# Side-chain swaps in a minibinder for a GntR family regulator

Our target is a transcriptional regulator of the GntR family.

Target sequence: MFIRINPRSSTPLYEQVMEQVKELIAKGILESGEQLPSVRDLASQIVLNPNTVSKAYKELERNGVIVTIRGKGTFVADASDRKLDLKQLEQLRQQLQRLVIEATYAGIKKEELTQWIEEEFQTLKGEGDRNAD

Starting minibinder, 71 residues: MTLEEKLKLLEKQYEGFHIAQRKMMRRIAEEYGLSEEEANEIHMAVEMAMLRLFQKAADEVEAEMAEEAAQ

The predicted pose of the binder on its target:
């Protein structure tokens, strides 16, 4: 997992780890059933406190994104095991509301914002795209 | 190239490596009858070594760009 931490970001470090793991899964770079580095190994590699990485992994596991199997390691969970969390959906809706408000303040039109959203979905598809042989 | 562009290129190269290495390990595990646990252990060791190289390369890009910006 290639993860870059920005200590100057307003985003807490454990959230930065979580977001980048989710991004790699959304892009198809990490597949269901694929093993992740241990907390210790990842923390050493990205030079973070192991407790920060552990917090990120615990939250990802609580949300059904990853699973820890004692004696075997940590793995990307199957998509069918991911839990619908109504609180997280409400938080996502609130983030979208804030985005729309800020975009409106900046003079960004609905059509332009919609195009940005489409481009981001295409980026996810293009990153996970497999060429024919 | 900007710092962001160089770091994005490194990210893309890592992603290509990760996918290729996963495919290769699946082929080897199938051919030689490795268990999923054996294949995962080897895959993780290779992955961790390559991630060290990519992290070092990214650190060097950031240091180079900071030095250039100070001129």
């Amino acid at each position: 997992m290639f993860i870059r931490i920005n200590p100057r970001s307003s985003t807490p470090l454990y959230e930065q780890v979580m977001e980048q793991v989710k991004e790699l899964i959304a892009k198809g770079i990490l597949e269901s059933g694929e093993q992740l580095p241990s907390v210790r190994d990842l923390a050493s590699q990205i030079v973070l406190n192991p407790n920060t990485v552990s917090k990120a992994y615990k939250e990802l596991e609580r949300n059904g994104v990853i699973v820890t199997i004692r004696g075997k390691g940590t793995f990307v969970a199957d998509a069918s095991d991911r839990k619908l969390d109504l609180k997280q959906l409400e938080q996502l809706r609130q983030q979208l509301q804030r985005l729309v408000i800020e975009a409106t303040y900046a003079g960004i039109k609905k059509e332009e914002l919609t195009q940005w959203i489409e481009e981001e979905f295409q980026t996810l598809k293009g990153e996970g795209d497999r060429n024919a042989d | 190239m900007t710092l962001e562009e160089k770091l994005k290129l490194l990210e893309k190269q890592y992603e290509g490596f990760h996918i290729a290495q996963r495919k290769m390990m699946r082929r080897i595990a199938e051919e030689y009858g490795l268990s999923e646990e054996e294949a995962n252990e080897i895959h993780m060791a290779v992955e961790m070594a390559m991630l060290r190289l990519f992290q070092k390369a990214a650190d060097e890009v950031e240091a180079e760009m900071a030095e250039e910006a100070a001129q």

All structures and binding effects here are computed predictions, and experiments might tell a different story.

## Around the target's Glu31 and Glu34

We begin with R22V, which is predicted to bind far worse than the starting design. Arg22, on the binder's first helix, reaches into a target loop. It hydrogen bonds to the backbone of Ile29, lies against Glu31, and forms salt bridges with Glu31 and Glu34. Valine has neither the reach nor the charge for this, which probably explains why the variant cannot be placed reliably on the target.

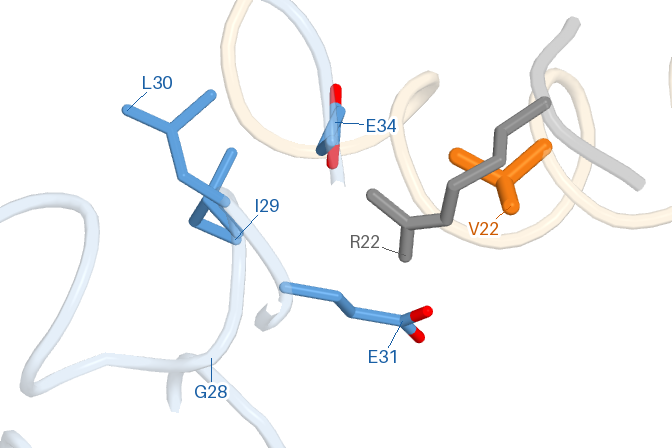
R22V is laid onto the earlier design's pose, with the old side chain in gray, the new one in orange, and target residues including Ile29, Glu31 and Glu34 in blue. Each close-up shows one of several predicted models, with close polar atoms joined by dashes; only those that persist from model to model count as bonds in the text.

One turn back along the helix, H18K brings a large predicted loss. The binder's His18 rests against the target's Ile29 and Glu34, hydrogen bonding to Glu34 and to the Ile29 backbone. You might expect lysine to suit a nearby glutamate, yet no trustworthy complex emerges. Perhaps the compact ring and the placement of its nitrogens matter more than a positive charge.

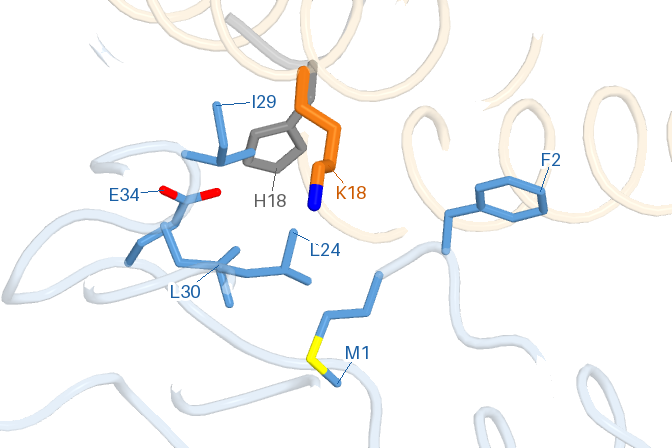
H18K is overlaid on the earlier pose near target Ile29, Leu30 and Glu34.

With H43Y, on the second helix, the modelled interaction gets much weaker. The binder's His43 only grazes the target's Glu34, but with tyrosine the binding arrangement becomes uncertain. So faint an original contact does not explain so large a loss.

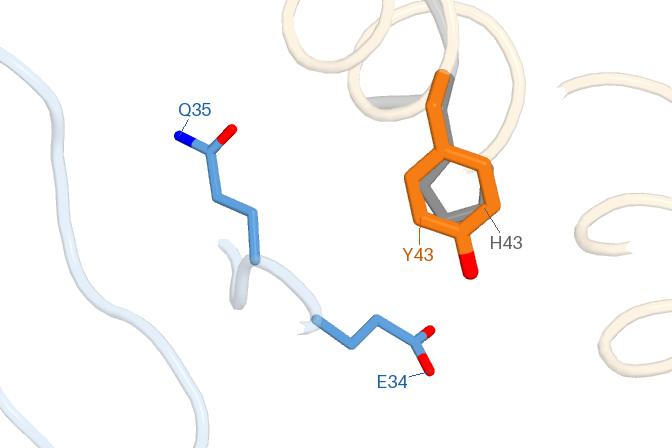
H43Y is placed on the earlier pose beside target Glu34 and Gln35.

Back at binder position 22, R22I sharply reduces predicted binding, and we get no dependable structure. Isoleucine offers more hydrocarbon than valine, but it is just as unable to pair with the target's glutamates or donate a side-chain hydrogen bond to Ile29.

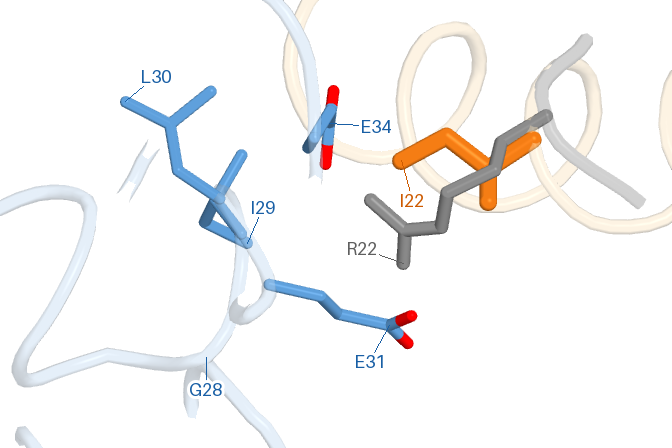
R22I is superimposed on the earlier pose with target Ile29, Glu31 and Glu34.

What about R22Y? It too is predicted to bind far worse, with no clear way of sitting on the target. Tyrosine is longer and can donate a hydrogen bond, so the missing ingredient is plausibly arginine's charged, flexible tip.

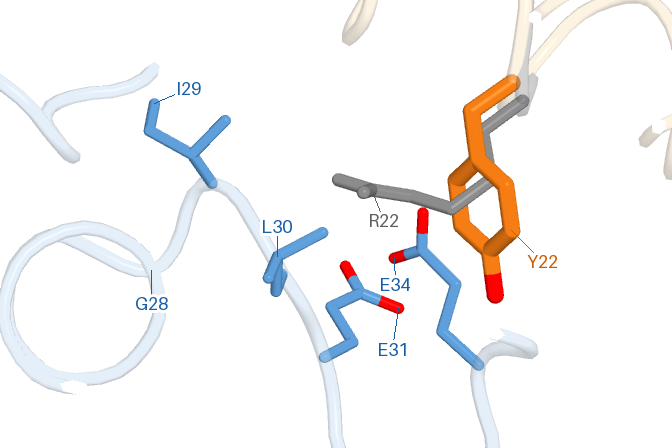
R22Y is set into the earlier pose alongside target Gly28 through Glu31, and Glu34.

Next comes R26E, and the predicted loss is again large. The binder's Arg26 forms a salt bridge with the target's Glu31, a partner it shares with Arg22. The variant's placement is unreliable, but we can infer that reversing the charge turns attraction into repulsion. The starting design is still the best design so far.

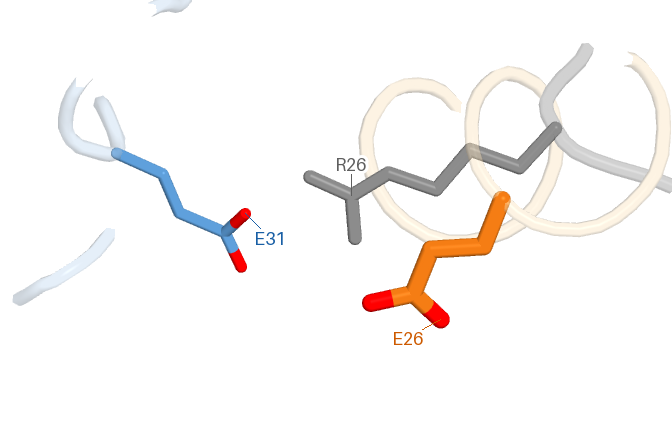
R26E is laid onto the earlier pose opposite target Glu31.

## Facing the target's N-terminus and Ile29

The swap L10I improves predicted binding. On the binder's first helix, Leu10 just brushes the target's Phe2, and isoleucine does the same. The branch in the side chain moves closer to the backbone, but the contacts offer no explanation for the gain. We carry Ile10 forward in the best design so far.

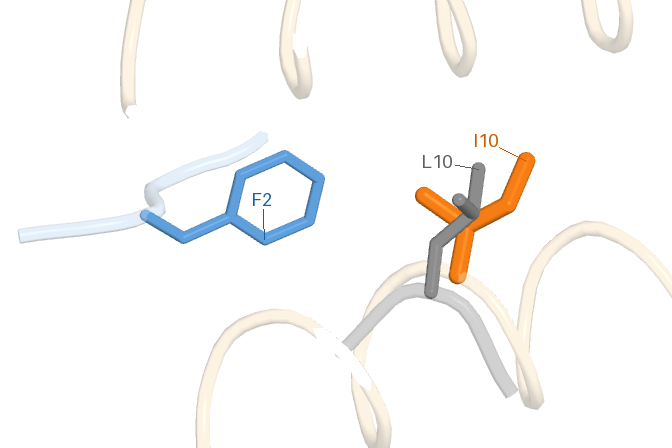
L10I is shown beside target Phe2.

On that background, E15K makes the modelled interaction weaker. The binder's Glu15 lies against the target's Ile29 amid mixed charges: it forms salt bridges with Lys27 and Arg130, but sits close to Glu127. Lysine keeps the Ile29 contact and pairs with Glu127, while giving up the old bridges and facing Lys27. Elsewhere, the binder's Met48 gains a backbone hydrogen bond to the target's Gln45. Reversing the charge seems to trade one repulsion for another, on poorer terms.

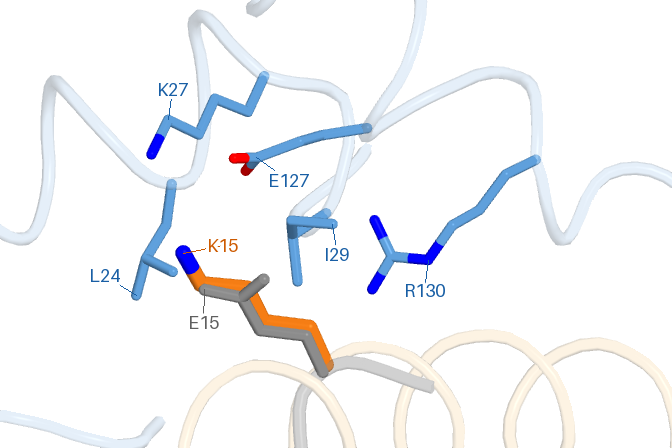
E15K appears among target Lys27, Ile29, Glu127 and Arg130.

Over on the second helix, Q55D is predicted to bind worse. The binder's Gln55 touches the target's Phe2 and hydrogen bonds to Arg4 and the backbone of Ile3. Aspartate instead makes a salt bridge with Arg4 and a hydrogen bond to the target's Gln45. That sounds attractive, but the Ile3 bond disappears, and both this position and the binder's Ala58 lose contact with Phe2. Those losses apparently outweigh the new pairing.

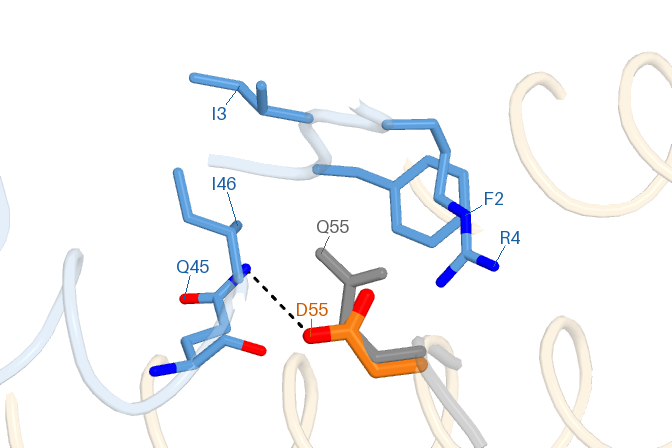
Q55D is drawn with target Phe2, Ile3, Arg4 and Gln45.

Predicted binding is also reduced by I19Y. Ile19, on the binder's first helix, sits against the target's Ile29 and Asn131, and tyrosine retains only Asn131. Notice what happens a turn away: the binder's Arg22 loses its hydrogen bond to the Ile29 backbone and its packing against Glu31. The bulky ring may be disturbing its neighbour's fit.

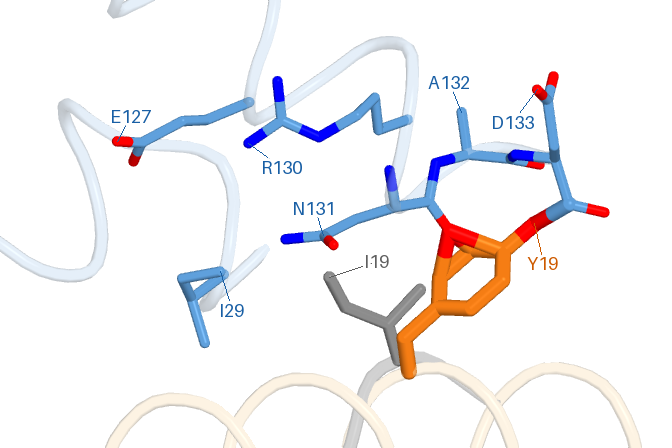
I19Y is shown with target residues including Ile29 and Asn131.

Now take Q55W, which gives a predicted loss. Tryptophan spreads across the target's Phe2, Ile3, Arg4, Gln45 and Ile46, and the binder's Glu4 picks up a salt bridge with Arg4. But glutamine's hydrogen bonds are gone, the binder's Ala58 leaves Phe2 and Arg4, and its Asp59 no longer pairs with Arg4. Both replacements at position 55 sacrifice the Ile3 backbone bond and Ala58's contact with Phe2, suggesting that glutamine's particular fit is worth more than added charge or surface.

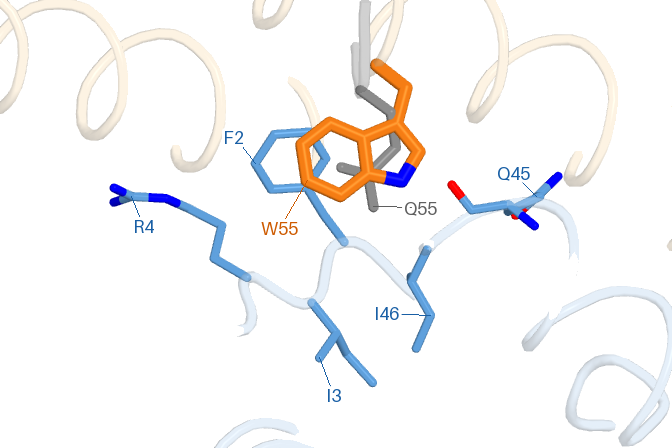
Target Phe2, Ile3, Arg4, Gln45 and Ile46 are drawn around Q55W.

## The middle of the binder's second helix

With M44Y, predicted binding is essentially unchanged. The binder's Met44 lies along the target's Gln35, Leu36 and Pro37. Tyrosine lets go of Leu36 but adds hydrogen bonds to the target's Asp41 and Ser38 backbone. Meanwhile, the binder's Ile10 settles against Phe2, and its Met48 exchanges packing on the target's Gln45 for a backbone hydrogen bond. These changes appear to cancel, and we keep methionine.

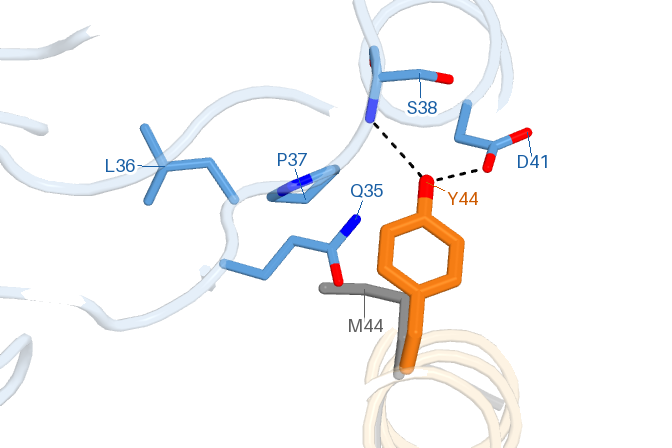
M44Y is shown along target Gln35 through Ser38, with Asp41.

The variant E47L is predicted to bind better. The binder's Glu47 hydrogen bonds to the backbone of the target's Met1, whereas leucine merely skims the target's Glu34. Other binder residues adjust: Ile10 gains packing against Phe2, His18 against Glu34, and Asn40 against Gln35, while Tyr14 and His18 lose their hydrogen bonds to the Met1 and Ile29 backbones, respectively. One possible reading is that removing a negative charge near Glu34 lets the surfaces settle together more comfortably. Leu47 joins Ile10 in the best design so far.

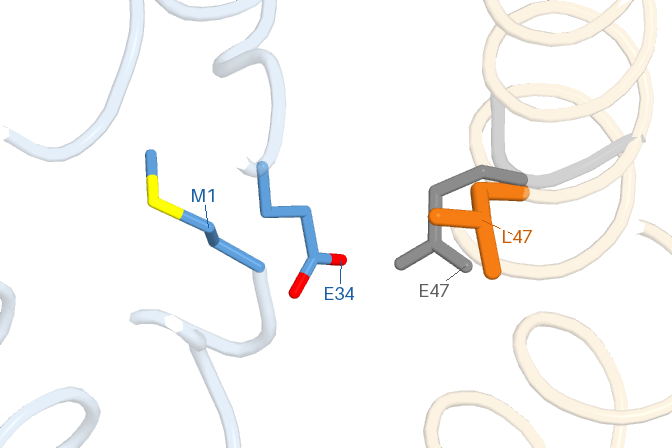
E47L appears with target Met1 and Glu34.

## The first helix's face and the interface rim

We return to binder position 15 with E15N, and the modelled interaction gets stronger. Asparagine keeps the contact with the target's Ile29, giving up the salt bridge to Lys27 but also removing the like charge near Glu127. Remember that lysine here has an unfavourable neighbour too. With both signs of charge nearby, a neutral side chain plausibly avoids either penalty. Asn15 is carried forward with Ile10 and Leu47.

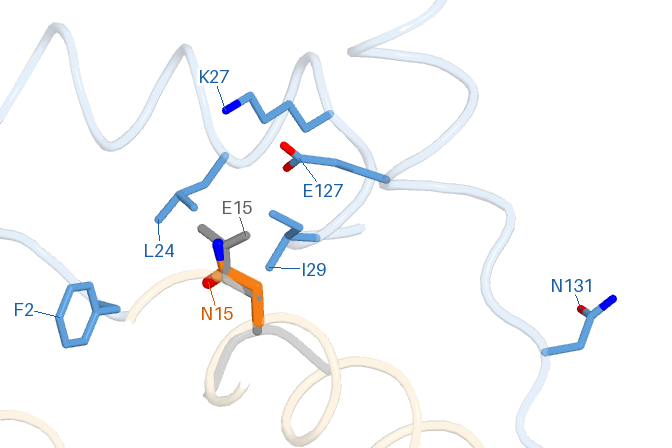
E15N is drawn among target Lys27, Ile29 and Glu127.

Against this design, H18F greatly reduces predicted binding. Phenylalanine still contacts the target's Ile29 and Glu34, and even adds Leu30, but it cannot make histidine's hydrogen bond to Glu34. On the binder's other helix, Met48 loses its backbone hydrogen bond to Gln45, and Leu51 comes away from the target's Met1. Taken with the lysine variant, this suggests that position 18 needs ring shape and polarity together.

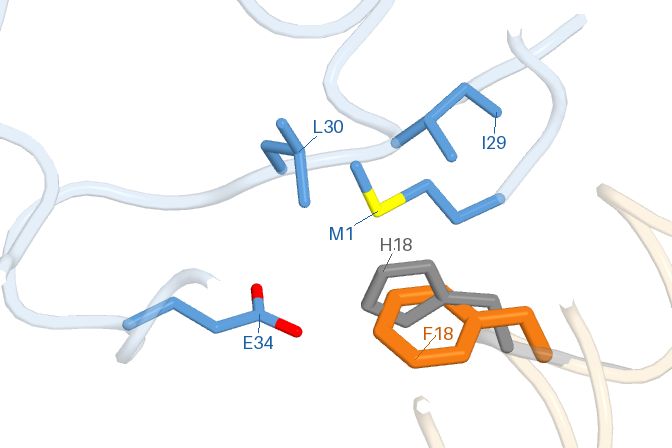
H18F is shown with target Met1, Ile29, Leu30 and Glu34.

The swap N40R leaves the modelled interaction about where it is. Asn40, on the binder's second helix, has only glancing contact with the target's Gln35 and Phe75 in the best design so far. Arginine lies more fully against Phe75, but that peripheral contact seems to add little, so asparagine stays.

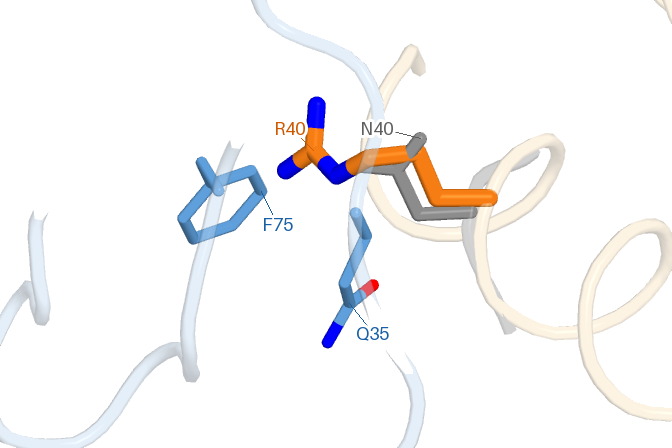
N40R appears beside target Gln35 and Phe75.

For E11K, there is no clear predicted gain or loss. Either side chain at binder position 11 rests on the target's Phe2. Lysine adds a salt bridge with the target's Glu23 but also approaches its Lys27, so attraction and repulsion may balance. We retain Glu11.

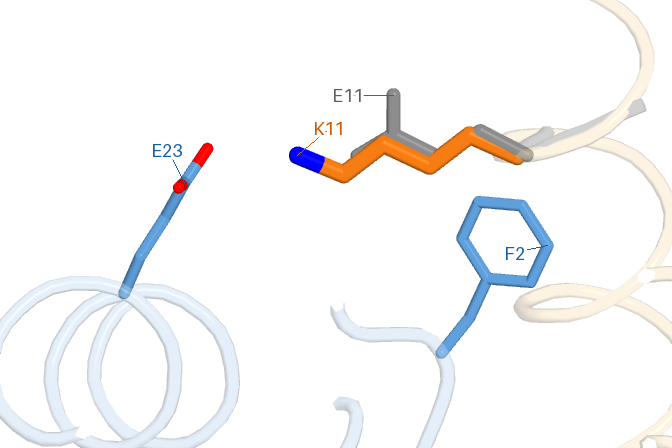
E11K is drawn with target Phe2 and Glu23.

Moving to I19E, we find a variant predicted to bind worse. Glutamate keeps isoleucine's contact with the target's Ile29 and adds Asn131, but the binder's Arg22 no longer lies against the target's Glu34. Tyrosine here also costs Arg22 some contact, so isoleucine may help by supporting that arginine's position.

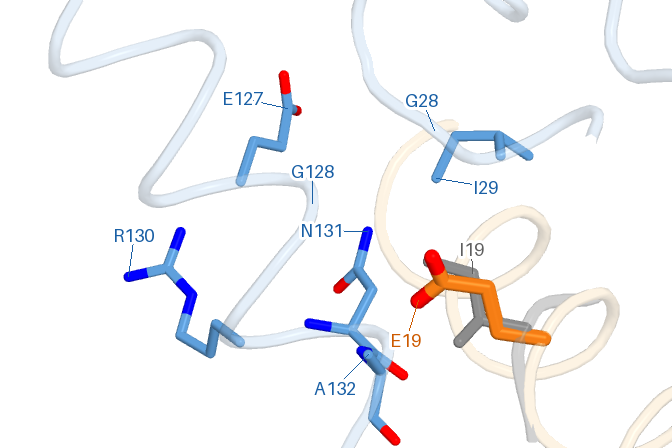
I19E is shown near target Ile29, Glu127, Arg130 and Asn131.

And R22F? The modelled interaction becomes far weaker, and no convincing complex is predicted. Phenylalanine supplies bulk, but neither the salt bridges to the target's Glu31 and Glu34 nor the hydrogen bond to Ile29. As with valine, isoleucine and tyrosine, losing arginine's polar network is the likely cause.

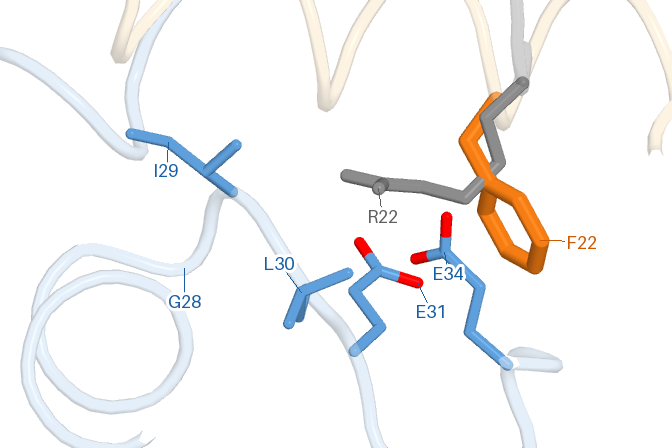
R22F is overlaid on the earlier pose with target Ile29, Glu31 and Glu34.

## The interface as a whole

The best design overall is L10I+E15N+E47L. It is predicted to bind far better than the start, and its interface is modelled with confidence.

Final sequence: MTLEEKLKLIEKQYNGFHIAQRKMMRRIAEEYGLSEEEANEIHMAVLMAMLRLFQKAADEVEAEMAEEAAQ

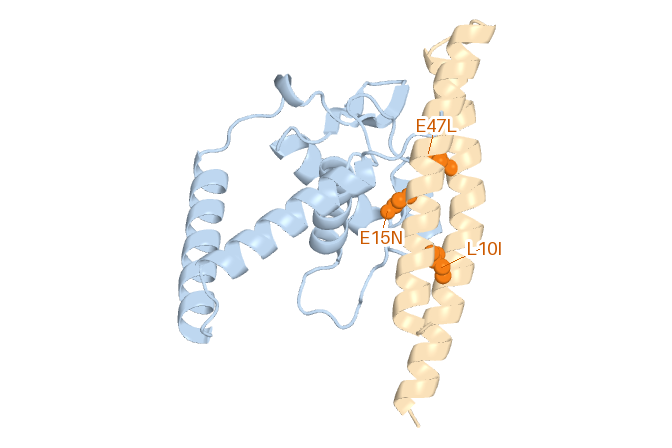
The whole final complex has the target in pale blue and the binder in pale orange, with the side chains of L10I+E15N+E47L as orange spheres.

So what does this target want from a binder? At its loop from Ile29 to Glu34, the predictions favor arginines at binder positions 22 and 26, histidine at 18, and isoleucine alongside at 19. At its N-terminus, the modelled binder surrounds Phe2 with Ile10, Glu11, Tyr14, Leu51, Phe54 and Ala58. Glutamine is favored at 55, where it hydrogen bonds to the target's Ile3 and Arg4, while the binder's Asp59 and Glu62 pair with Arg4.

The binder's Met44 and Met48 cover the target surface around Pro37, with tyrosine tolerated at 44. The predictions also favor uncharged side chains in place of two glutamates: asparagine at 15, amid mixed target charges, and leucine at 47, near Glu34.

They argue against hydrophobic or aromatic replacements for the binder's Arg22, glutamate at 26, lysine or phenylalanine at 18, and tyrosine at 43. Less severely, they disfavor lysine at 15, tyrosine or glutamate at 19, and aspartate or tryptophan at 55. Several of these swaps add a contact and still reduce predicted binding, so always check what the neighbouring residues give up.